# Mutating a nanobody against an Actinomycetota TROVE domain-containing protein

The target is a TROVE domain-containing protein from Actinomycetota.

Target sequence: MGVGRRLAAGPLTAEVWTALIPTMGYMALLRNLRNFDRAGVSDEVAATVAARLADPEQVARSRQLPMRFLSAYRAAPSLRWAWALERALDASLANVPSLPGRTLVLVDRSGSMFYSEVSGNSDLTRADAAALFGTAIALRAENADLVQFGSTAKPVELRAGESVLPVVRDRFGDLGGTNTVGALRRFYRRHDRVVIVTDEQHSGRTLPGKAVPRDVPVYTWNLAGYEFGHTEGRFTFGGLSDAAFGMVPLLEAGEREVWPF

Starting nanobody, numbered sequentially along the chain: DVQLQASGGGSVQAGGSLRLSCVASQNNLRFYTMGWYRQVPGSQRERVALIGKDSTYYAGSVEGRFTISRDNAKNSIYLQMNNLKPEDSAVYYCRAYKFEIYWGQGTQVTVSS

Backbone model:
Amino acid sequence: MGVGRRLAAGPLTAEVWTALIPTMGYMALLRNLRNFDRAGVSDEVAATVAARLADPEQVARSRQLPMRFLSAYRAAPSLRWAWALERALDASLANVPSLPGRTLVLVDRSGSMFYSEVSGNSDLTRADAAALFGTAIALRAENADLVQFGSTAKPVELRAGESVLPVVRDRFGDLGGTNTVGALRRFYRRHDRVVIVTDEQHSGRTLPGKAVPRDVPVYTWNLAGYEFGHTEGRFTFGGLSDAAFGMVPLLEAGEREVWPF
Amino acid sequence: DVQLQASGGGSVQAGGSLRLSCVASQNNLRFYTMGWYRQVPGSQRERVALIGKDSTYYAGSVEGRFTISRDNAKNSIYLQMNNLKPEDSAVYYCRAYKFEIYWGQGTQVTVSS
């Protein structure tokens, strides 16, 4: 918030917003795009906001992660913000931790992933959130294999310099059912860790773990389940947010420490 | 860009049936998750039925009464609505989703007691 709650208690005019915008911080701008459109802020002023949102240095200083920008892109009230939010999403990769070694990333693209939102207050499907998370991890990792899976599985090719949003939009499909074990058997090749994002119906049961050696950690985000836990290098989480990007580095740095929640 | 044209709405007595149709302007409908949503004035749009490559989803309130289907050759989806109830009265919208969201124009369904 720029000036205070009393000024925001009712709708502000375009003139008031225009006067406030130069004094607003990055997150205040990002959170107020709908208000700017409702008030009728001019395209000229909106272009100055968009330029700040897209600035790689301001994105880096904001410490915001890709999921925030995908959520903002999806919620954006008009097309005049879309290009800036896409550029901000790409710039936010600099804030994603880089995983060392070789990472296998499996992204569930079964039908159920398209039918549910990642949270009740989001227009993001589980499918899109999983694709973004998997793509961001893979682009930042030292060496990664990104694989989408359903009843079958296939690799997602990544190229240096590509924008993230086109990858999420264009490189992932609907692959039908869910065969996580088959995907692991086909694509696990001596990776140092495995990351899985799924809503598979057997939440609360151990994933078939024999496809991956016991000493290789497996991190599973199960978006349909609410169970948390880990058993000797098999970690399960029940949600997907920007906080998820930090969990693997945290766990690997303190692998014998008590689970922090 | 996908343009969607919904049709088949109308008035029917409780217990009756209607079939909604949605035709897409572009080929490749088979790559989209397609579906039907409905909205009563003053409420949010609610999900009714979805169809993907190999799967379907139904809201609990329509389970067993509504059937979604897809005909990729005709670039169309359908919603067969049986045993209609007054609470099914709404504007029905079709939606195409791959990442971008495309909405059709609504078609009114009115179910009389």
């Amino acid at each position: 918030m720029g000036v205070g709650r009393r000024l925001a208690a009712g709708p502000l005019t375009a003139e008031v917003w225009t006067a406030l915008i130069p004094t607003m911080g990055y997150m205040a701008l990002l959170r107020n795009l709908r208000n700017f459109d409702r008030a009728g802020v001019s395209d000229e002023v909106a272009a100055t906001v968009a330029a700040r949102l897209a600035d790689p240095e301001q994105v880096a200083r904001s410490r915001q992660l890709p999921m925030r920008f995908l959520s903002a892109y999806r919620a954006a009230p008009s097309l005049r913000w879309a290009w800036a939010l896409e550029r901000a999403l790409d710039a936010s990769l600099a804030n994603v931790p880089s995983l060392p070694g070789r990472t296998l990333v499996l992204v569930d693209r079964s039908g159920s992933m398209f039918y549910s939102e990642v949270s009740g207050n989001s227009d993001l499907t589980r499918a899109d959130a999983a694709a973004l998370f998997g793509t961001a991890i893979a682009l930042r990792a030292e060496n990664a294999d990104l694989v989408q899976f359903g009843s079958t599985a296939k690799p997602v090719e990544l190229r240096a310099g590509e924008s993230v949003l086109p990858v999420v939009r264009d490189r992932f499909g609907d692959l039908g059912g869910t065969n996580t074990v088959g995907a692991l058997r086909r694509f696990y090749r001596r990776h140092d860790r495995v990351v899985i994002v799924t809503d598979e119906q057997h939440s609360g049961r151990t994933l078939p773990g024999k496809a991956v050696p016991r000493d290789v950690p497996v991190y599973t985000w199960n978006l349909a389940g609410y169970e948390f836990g880990h058993t000797e290098g098999r970690f399960t989480f029940g949600g997907l947010s920007d906080a998820a990007f930090g969990m693997v580095p945290l766990l690997e740095a303190g692998e014998r420490e008590v689970w922090p929640f | 860009d996908v343009q969607l044209q919904a049709s088949g709405g109308g008035s029917v007595q409780a217990g009756g049936s209607l079939r909604l149709s949605c035709v897409a302007s572009q080929n490749n409908l088979r790559f989209y998750t397609m579906g039907w949503y409905r909205q009563v004035p003053g409420s949010q749009r609610e999900r009714v039925a979805l169809i993907g490559k190999d799967s379907t989803y139904y809201a609990g309130s329509v389970e067993g009464r509504f059937t979604i289907s897809r005909d990729n050759a005709k670039n169309s989806i359908y919603l067969q609505m049986n045993n209609l109830k007054p609470e099914d009265s709404a504007v029905y919208y079709c939606r195409a989703y791959k990442f971008e969201i495309y909405w059709g124009q609504g078609t009114q369904v009115t179910v009389s007691s």

All structures here are computed models of the target with the binder, and the binding outcomes are predicted from them rather than measured.

## Trial 1: G52R

The binder's G52, in CDR2, makes a backbone hydrogen bond to target Y115. Replacing it with arginine is predicted to be severely damaging. The variant cannot be placed reliably on the target, so its contacts are unknown. Glycine has no side chain and allows unusual backbone angles, so arginine may crowd the interface or distort the loop. The starting sequence remains the working design.

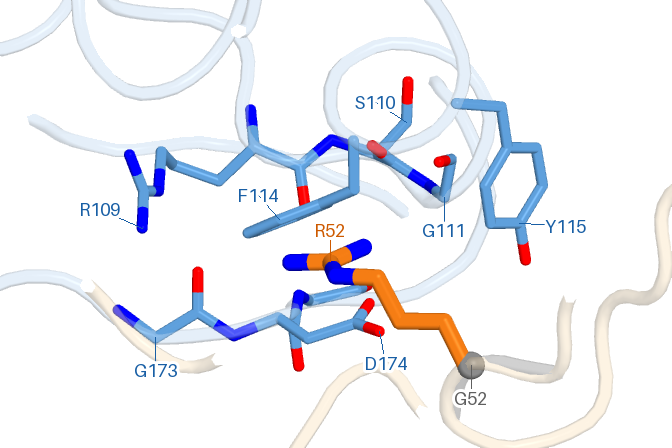
G52R laid onto the earlier design's pose near target F114, Y115 and D174, with the old residue in gray, the new side chain in orange and target residues in blue. Throughout, dashed lines are the polar contacts of just the one model drawn; the text counts only contacts that most of the models share.

## Trial 2: S55W

S55, also in the binder's CDR2, rests against target Y115 and hydrogen-bonds to it through both backbone and side chain. Tryptophan here is predicted to be advantageous.

W55 lies against target G111, F114 and Y115 and forms a hydrogen bond with D174. The serine's hydrogen bonds are gone, as are the contacts of binder T33 and G52 with Y115. The indole probably more than compensates by covering an aromatic patch while offering its NH to the aspartate. S55W joins the working design.

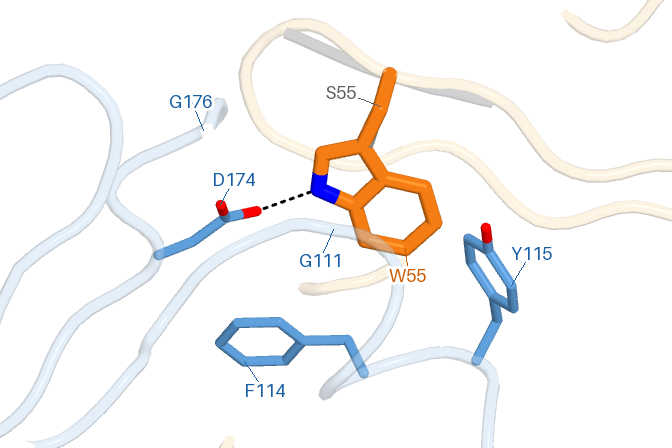
S55W with target G111, F114, Y115, D174 and G176.

## Trial 3: W55K

Lysine now replaces the binder tryptophan that spans target G111, F114, Y115 and D174. The change is predicted to be highly damaging, and no dependable complex emerges. Lysine could in principle pair with D174, but a thin, flexible chain is probably a poor substitute for a broad ring. W55 stays.

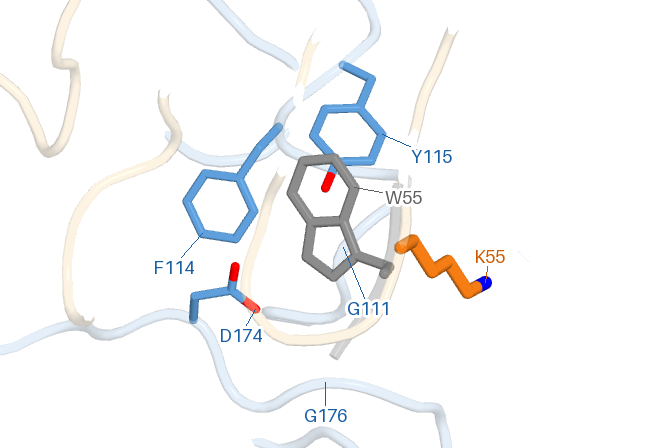
W55K with target G111, F114, Y115, D174 and G176.

## Trial 4: F99P

F99, in the binder's CDR3, nestles among target L70, D128, L165, V168 and R169, and its backbone hydrogen-bonds to R74. Proline is predicted to be severely damaging, leaving the binding mode unresolved. It removes the ring from a partly hydrophobic site between helices and also constrains the backbone, and either effect could be responsible. F99 is kept.

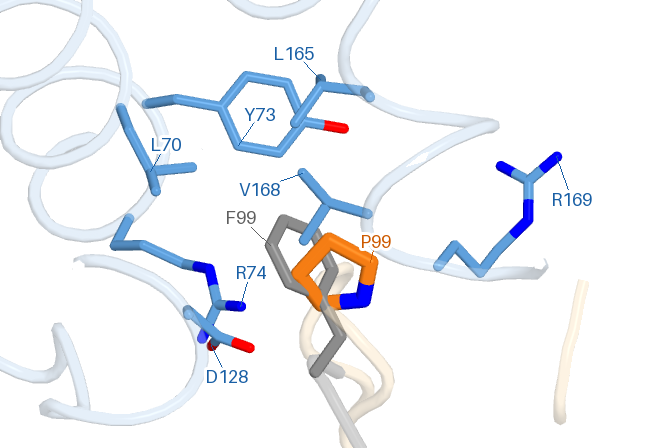
F99P with target L70, R74, D128, L165, V168 and R169.

## Trial 5: K53R

The binder's CDR2 residue K53 touches target D174 and L175, with a backbone hydrogen bond to D174. Arginine is predicted to be tolerated, with essentially no gain or loss. R53 makes the same contacts, as one might expect when the hydrogen bond comes from the main chain and both side chains are long and positive. The working design keeps lysine.

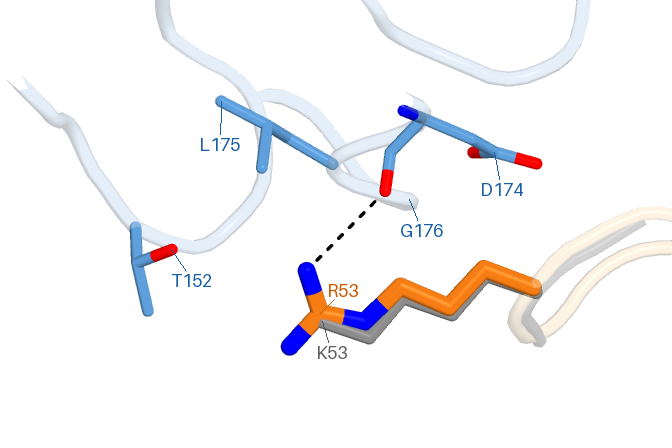
K53R with target T152, D174, L175 and G176.

## Trial 6: L50I

L50, in the binder's CDR2, sits against target Y115. The swap to its isomer, isoleucine, is predicted to be advantageous.

I50 still meets Y115, and the differences appear elsewhere. Binder R47 now leans on Y115, Y97 reaches target F114, and E100 gains a hydrogen bond to target Y73. Meanwhile, binder D54 leaves target G176, Y97 loses a hydrogen bond to R74, and F99 loses contact with L165. The beta-branched side chain may seat the nanobody a little differently, though no single contact clearly accounts for the gain. The working design now carries L50I/S55W.

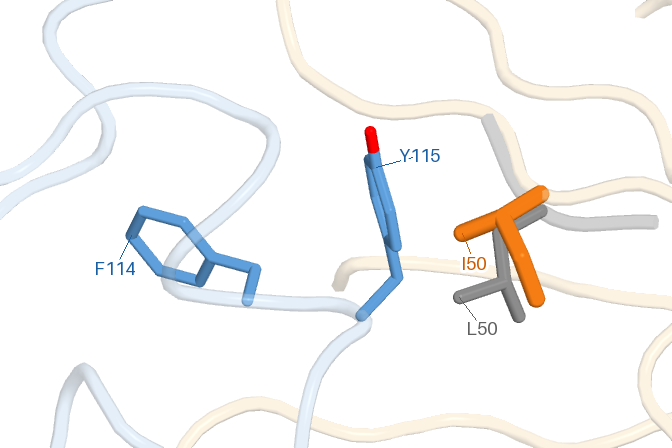
L50I with target F114 and Y115.

## Trial 7: R95L

The binder's R95, at the base of CDR3, only grazes target F114. Leucine at this position is predicted to be very damaging, and modelling finds no convincing placement. So small a contact does not explain the loss. Arginine may support the binder's own loops or supply useful charge near target E117. It stays in place.

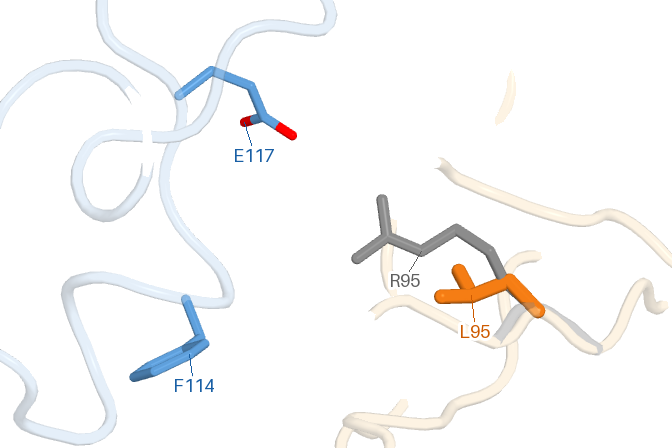
R95L laid onto the earlier design's pose, with target F114 and E117.

## Trial 8: W55R

In the working design, binder W55 covers target G111, F114, Y115 and D174 and hydrogen-bonds to the last of these. Arginine is predicted to be strongly damaging, with no trustworthy bound arrangement. Like lysine, it offers D174 a positive partner, yet that is not enough. Together with the gain over serine, this suggests that the large aromatic surface is what counts. W55 is retained.

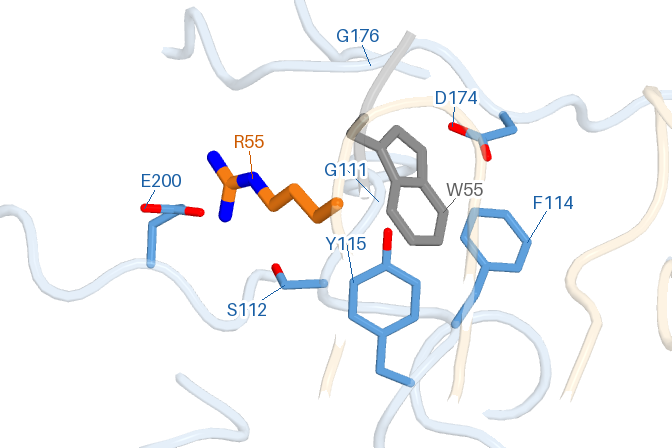
W55R with target G111, F114, Y115, D174 and E200.

## Trial 9: G52R

With I50 and W55 in place, binder G52 has only a faint contact with target D174. Arginine in this new background is predicted to be severely damaging, and the complex is again too uncertain to interpret. Because the glycine no longer bonds to Y115, loss of that bond cannot be the common cause. Limited space or loop geometry fits both trials better, and G52 remains.

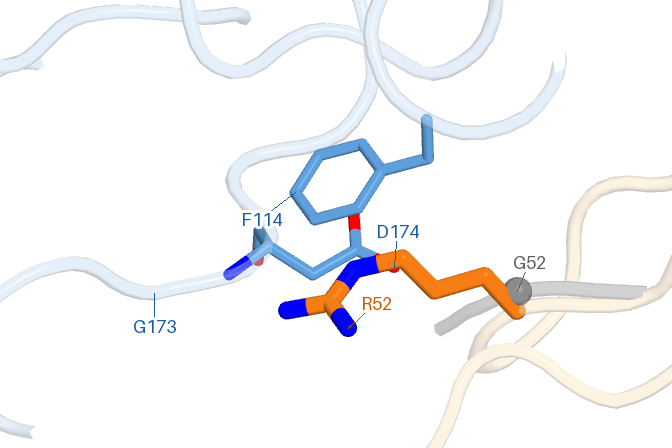
G52R laid onto the earlier design's pose, with target F114, G173 and D174.

## Trial 10: T33I

T33, in the binder's CDR1, lightly brushes target F114 and D174. Isoleucine, which keeps the branching but drops the hydroxyl, is predicted to be damaging. I33 does make fuller contact with F114, so the contacts alone do not explain the result. The hydroxyl may be useful, or the extra bulk may disturb neighbouring residues. The working design keeps T33.

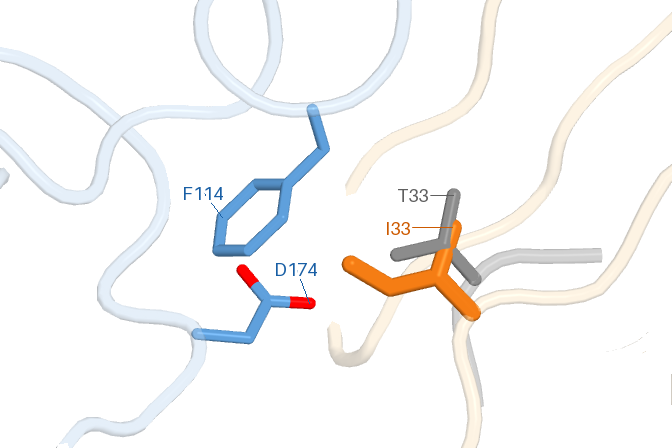
T33I with target F114 and D174.

## Trial 11: Y97L

The binder's Y97, in CDR3, lies against target F114, T125 and D128 and hydrogen-bonds to both T125 and D128. For leucine, the predicted effect is damaging. L97 retains only the contact with T125, apparently because it lacks both the ring's reach and a polar tip. Y97 stays.

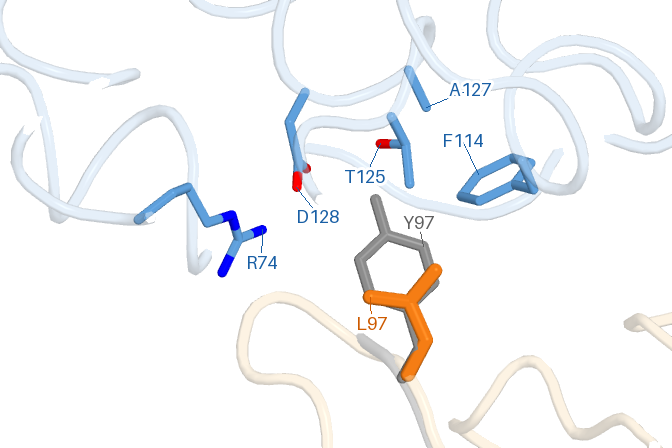
Y97L with target R74, F114, T125, A127 and D128.

## Trial 12: Y97E

Glutamate is next at binder position 97, replacing the tyrosine that touches target F114 and bonds to T125 and D128. This mutation is predicted to be severely damaging.

E97 forms a salt bridge with target R74, and binder F99 regains its contact with L165. However, the tyrosine's contacts disappear and the new carboxylate sits close to target D128. Repulsion between those acids probably explains why glutamate fares worse than leucine. The mutation is dropped.

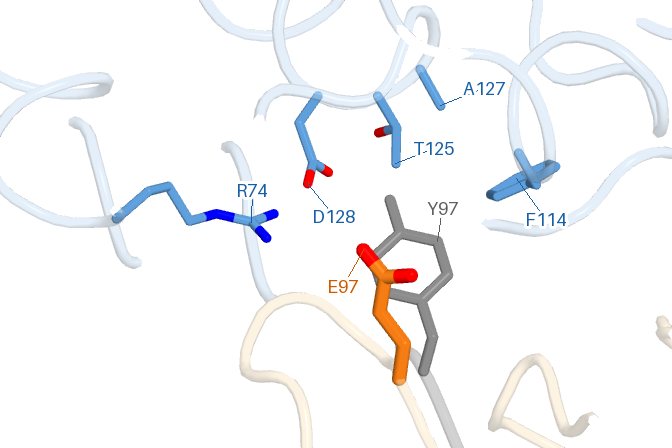
Y97E with target R74, F114, T125, A127 and D128.

## Trial 13: K53D

Binder K53 rests on target D174 and bonds to it through the backbone. Reversing the charge with aspartate is predicted to be damaging. D53 keeps both interactions, so the likely cause is electrostatic: an acid now neighbours D174 where a positive group used to be. That would also fit the neutral result with arginine. K53 is kept.

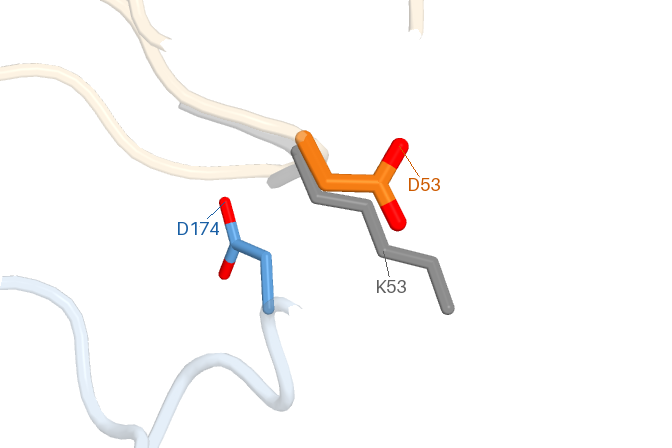
K53D with target D174.

## Trial 14: Y97F

Phenylalanine removes just the hydroxyl from binder Y97, which contacts target F114 and hydrogen-bonds to T125 and D128. The substitution is predicted to be damaging. F97 still touches F114 and T125, but loses both hydrogen bonds and the contact with D128. This is the cleanest indication that the hydroxyl itself contributes. Tyrosine remains in the working design.

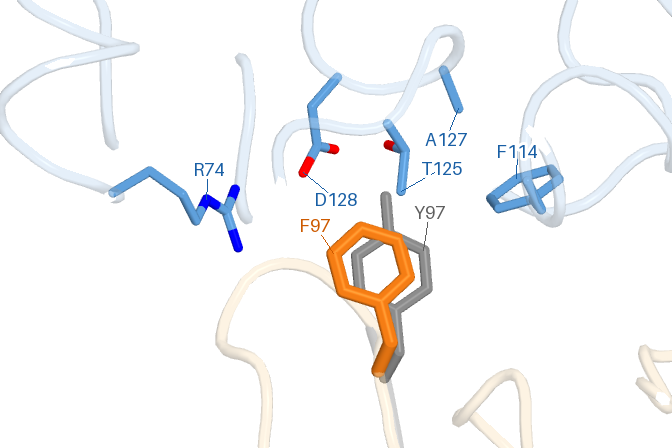
Y97F with target R74, F114, T125, A127 and D128.

## Trial 15: Y57V

Y57, in the binder's CDR2, lies against target Y115. Shrinking it to valine is predicted to be highly damaging. V57 still reaches Y115, so merely touching that residue appears insufficient. Valine probably covers much less of the ring and cannot provide an aromatic interaction. Y57 stays.

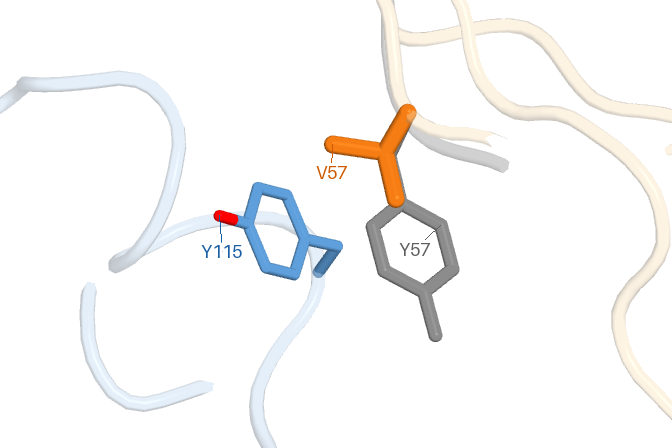
Y57V with target Y115.

## Trial 16: G52I

Isoleucine puts a branched, hydrophobic group on binder G52, which makes only marginal contact with target D174. It is predicted to be severely damaging, and no credible complex results. Since an uncharged residue fares as badly as arginine, bulk or backbone strain is a likelier cause than charge. Glycine is retained.

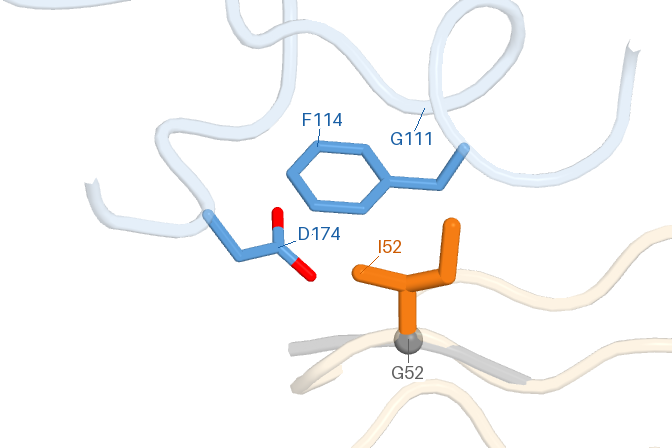
G52I laid onto the earlier design's pose, with target G111, F114 and D174.

## Trial 17: G52H

Histidine brings a flat, polar ring to binder position 52, where glycine just skims target D174. The predicted outcome is very damaging, with the binder's position on the target left uncertain. Three different chemistries now give the same result, pointing to a need for glycine's small size or flexibility, although small replacements such as alanine are untested. The working design is unchanged.

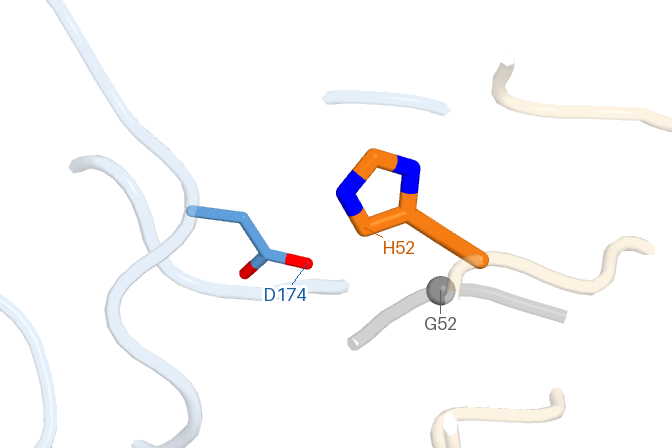
G52H with target D174.

## The resulting design

The best design overall carries L50I/S55W. It is predicted to bind far better than the starting nanobody, and its interface is modelled with confidence.

Final sequence: DVQLQASGGGSVQAGGSLRLSCVASQNNLRFYTMGWYRQVPGSQRERVAIIGKDWTYYAGSVEGRFTISRDNAKNSIYLQMNNLKPEDSAVYYCRAYKFEIYWGQGTQVTVSS

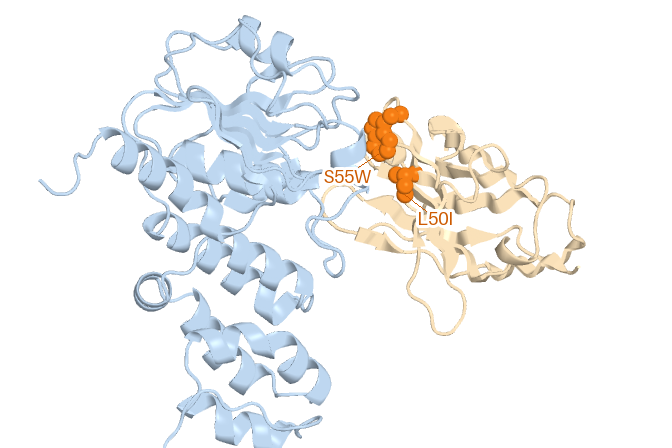
The whole final complex, with the target in pale blue, the binder in pale orange and the side chains of I50 and W55 as orange spheres.

## What this target wants from a binder

The predictions favor broad, nonpolar coverage of target F114 and Y115. Binder W55 covers both and hydrogen-bonds to D174, while I50 and Y57 flank Y115. Tryptophan is preferred at 55, isoleucine over leucine at 50, and tyrosine over valine at 57. Framework R47, which is not varied here, also contacts Y115 and bonds to its backbone. At position 53, the main chain bonds to D174, and either lysine or arginine suits the site.

In CDR3, the models favor tyrosine at 97, with its ring against target F114 and its hydroxyl bonded to T125 and D128. F99 sits among target L70, Y73, R74, D128, V168 and R169 and holds R74 through its backbone, while the unmutated E100 adds a hydrogen bond to Y73.

The predictions argue against bulky residues at binder position 52, lysine or arginine at 55, proline at 99, and acids at 53 or 97, which lie beside target aspartates. They also favor keeping T33 and R95 over the hydrophobic replacements tried, even though both residues make little direct contact with the target.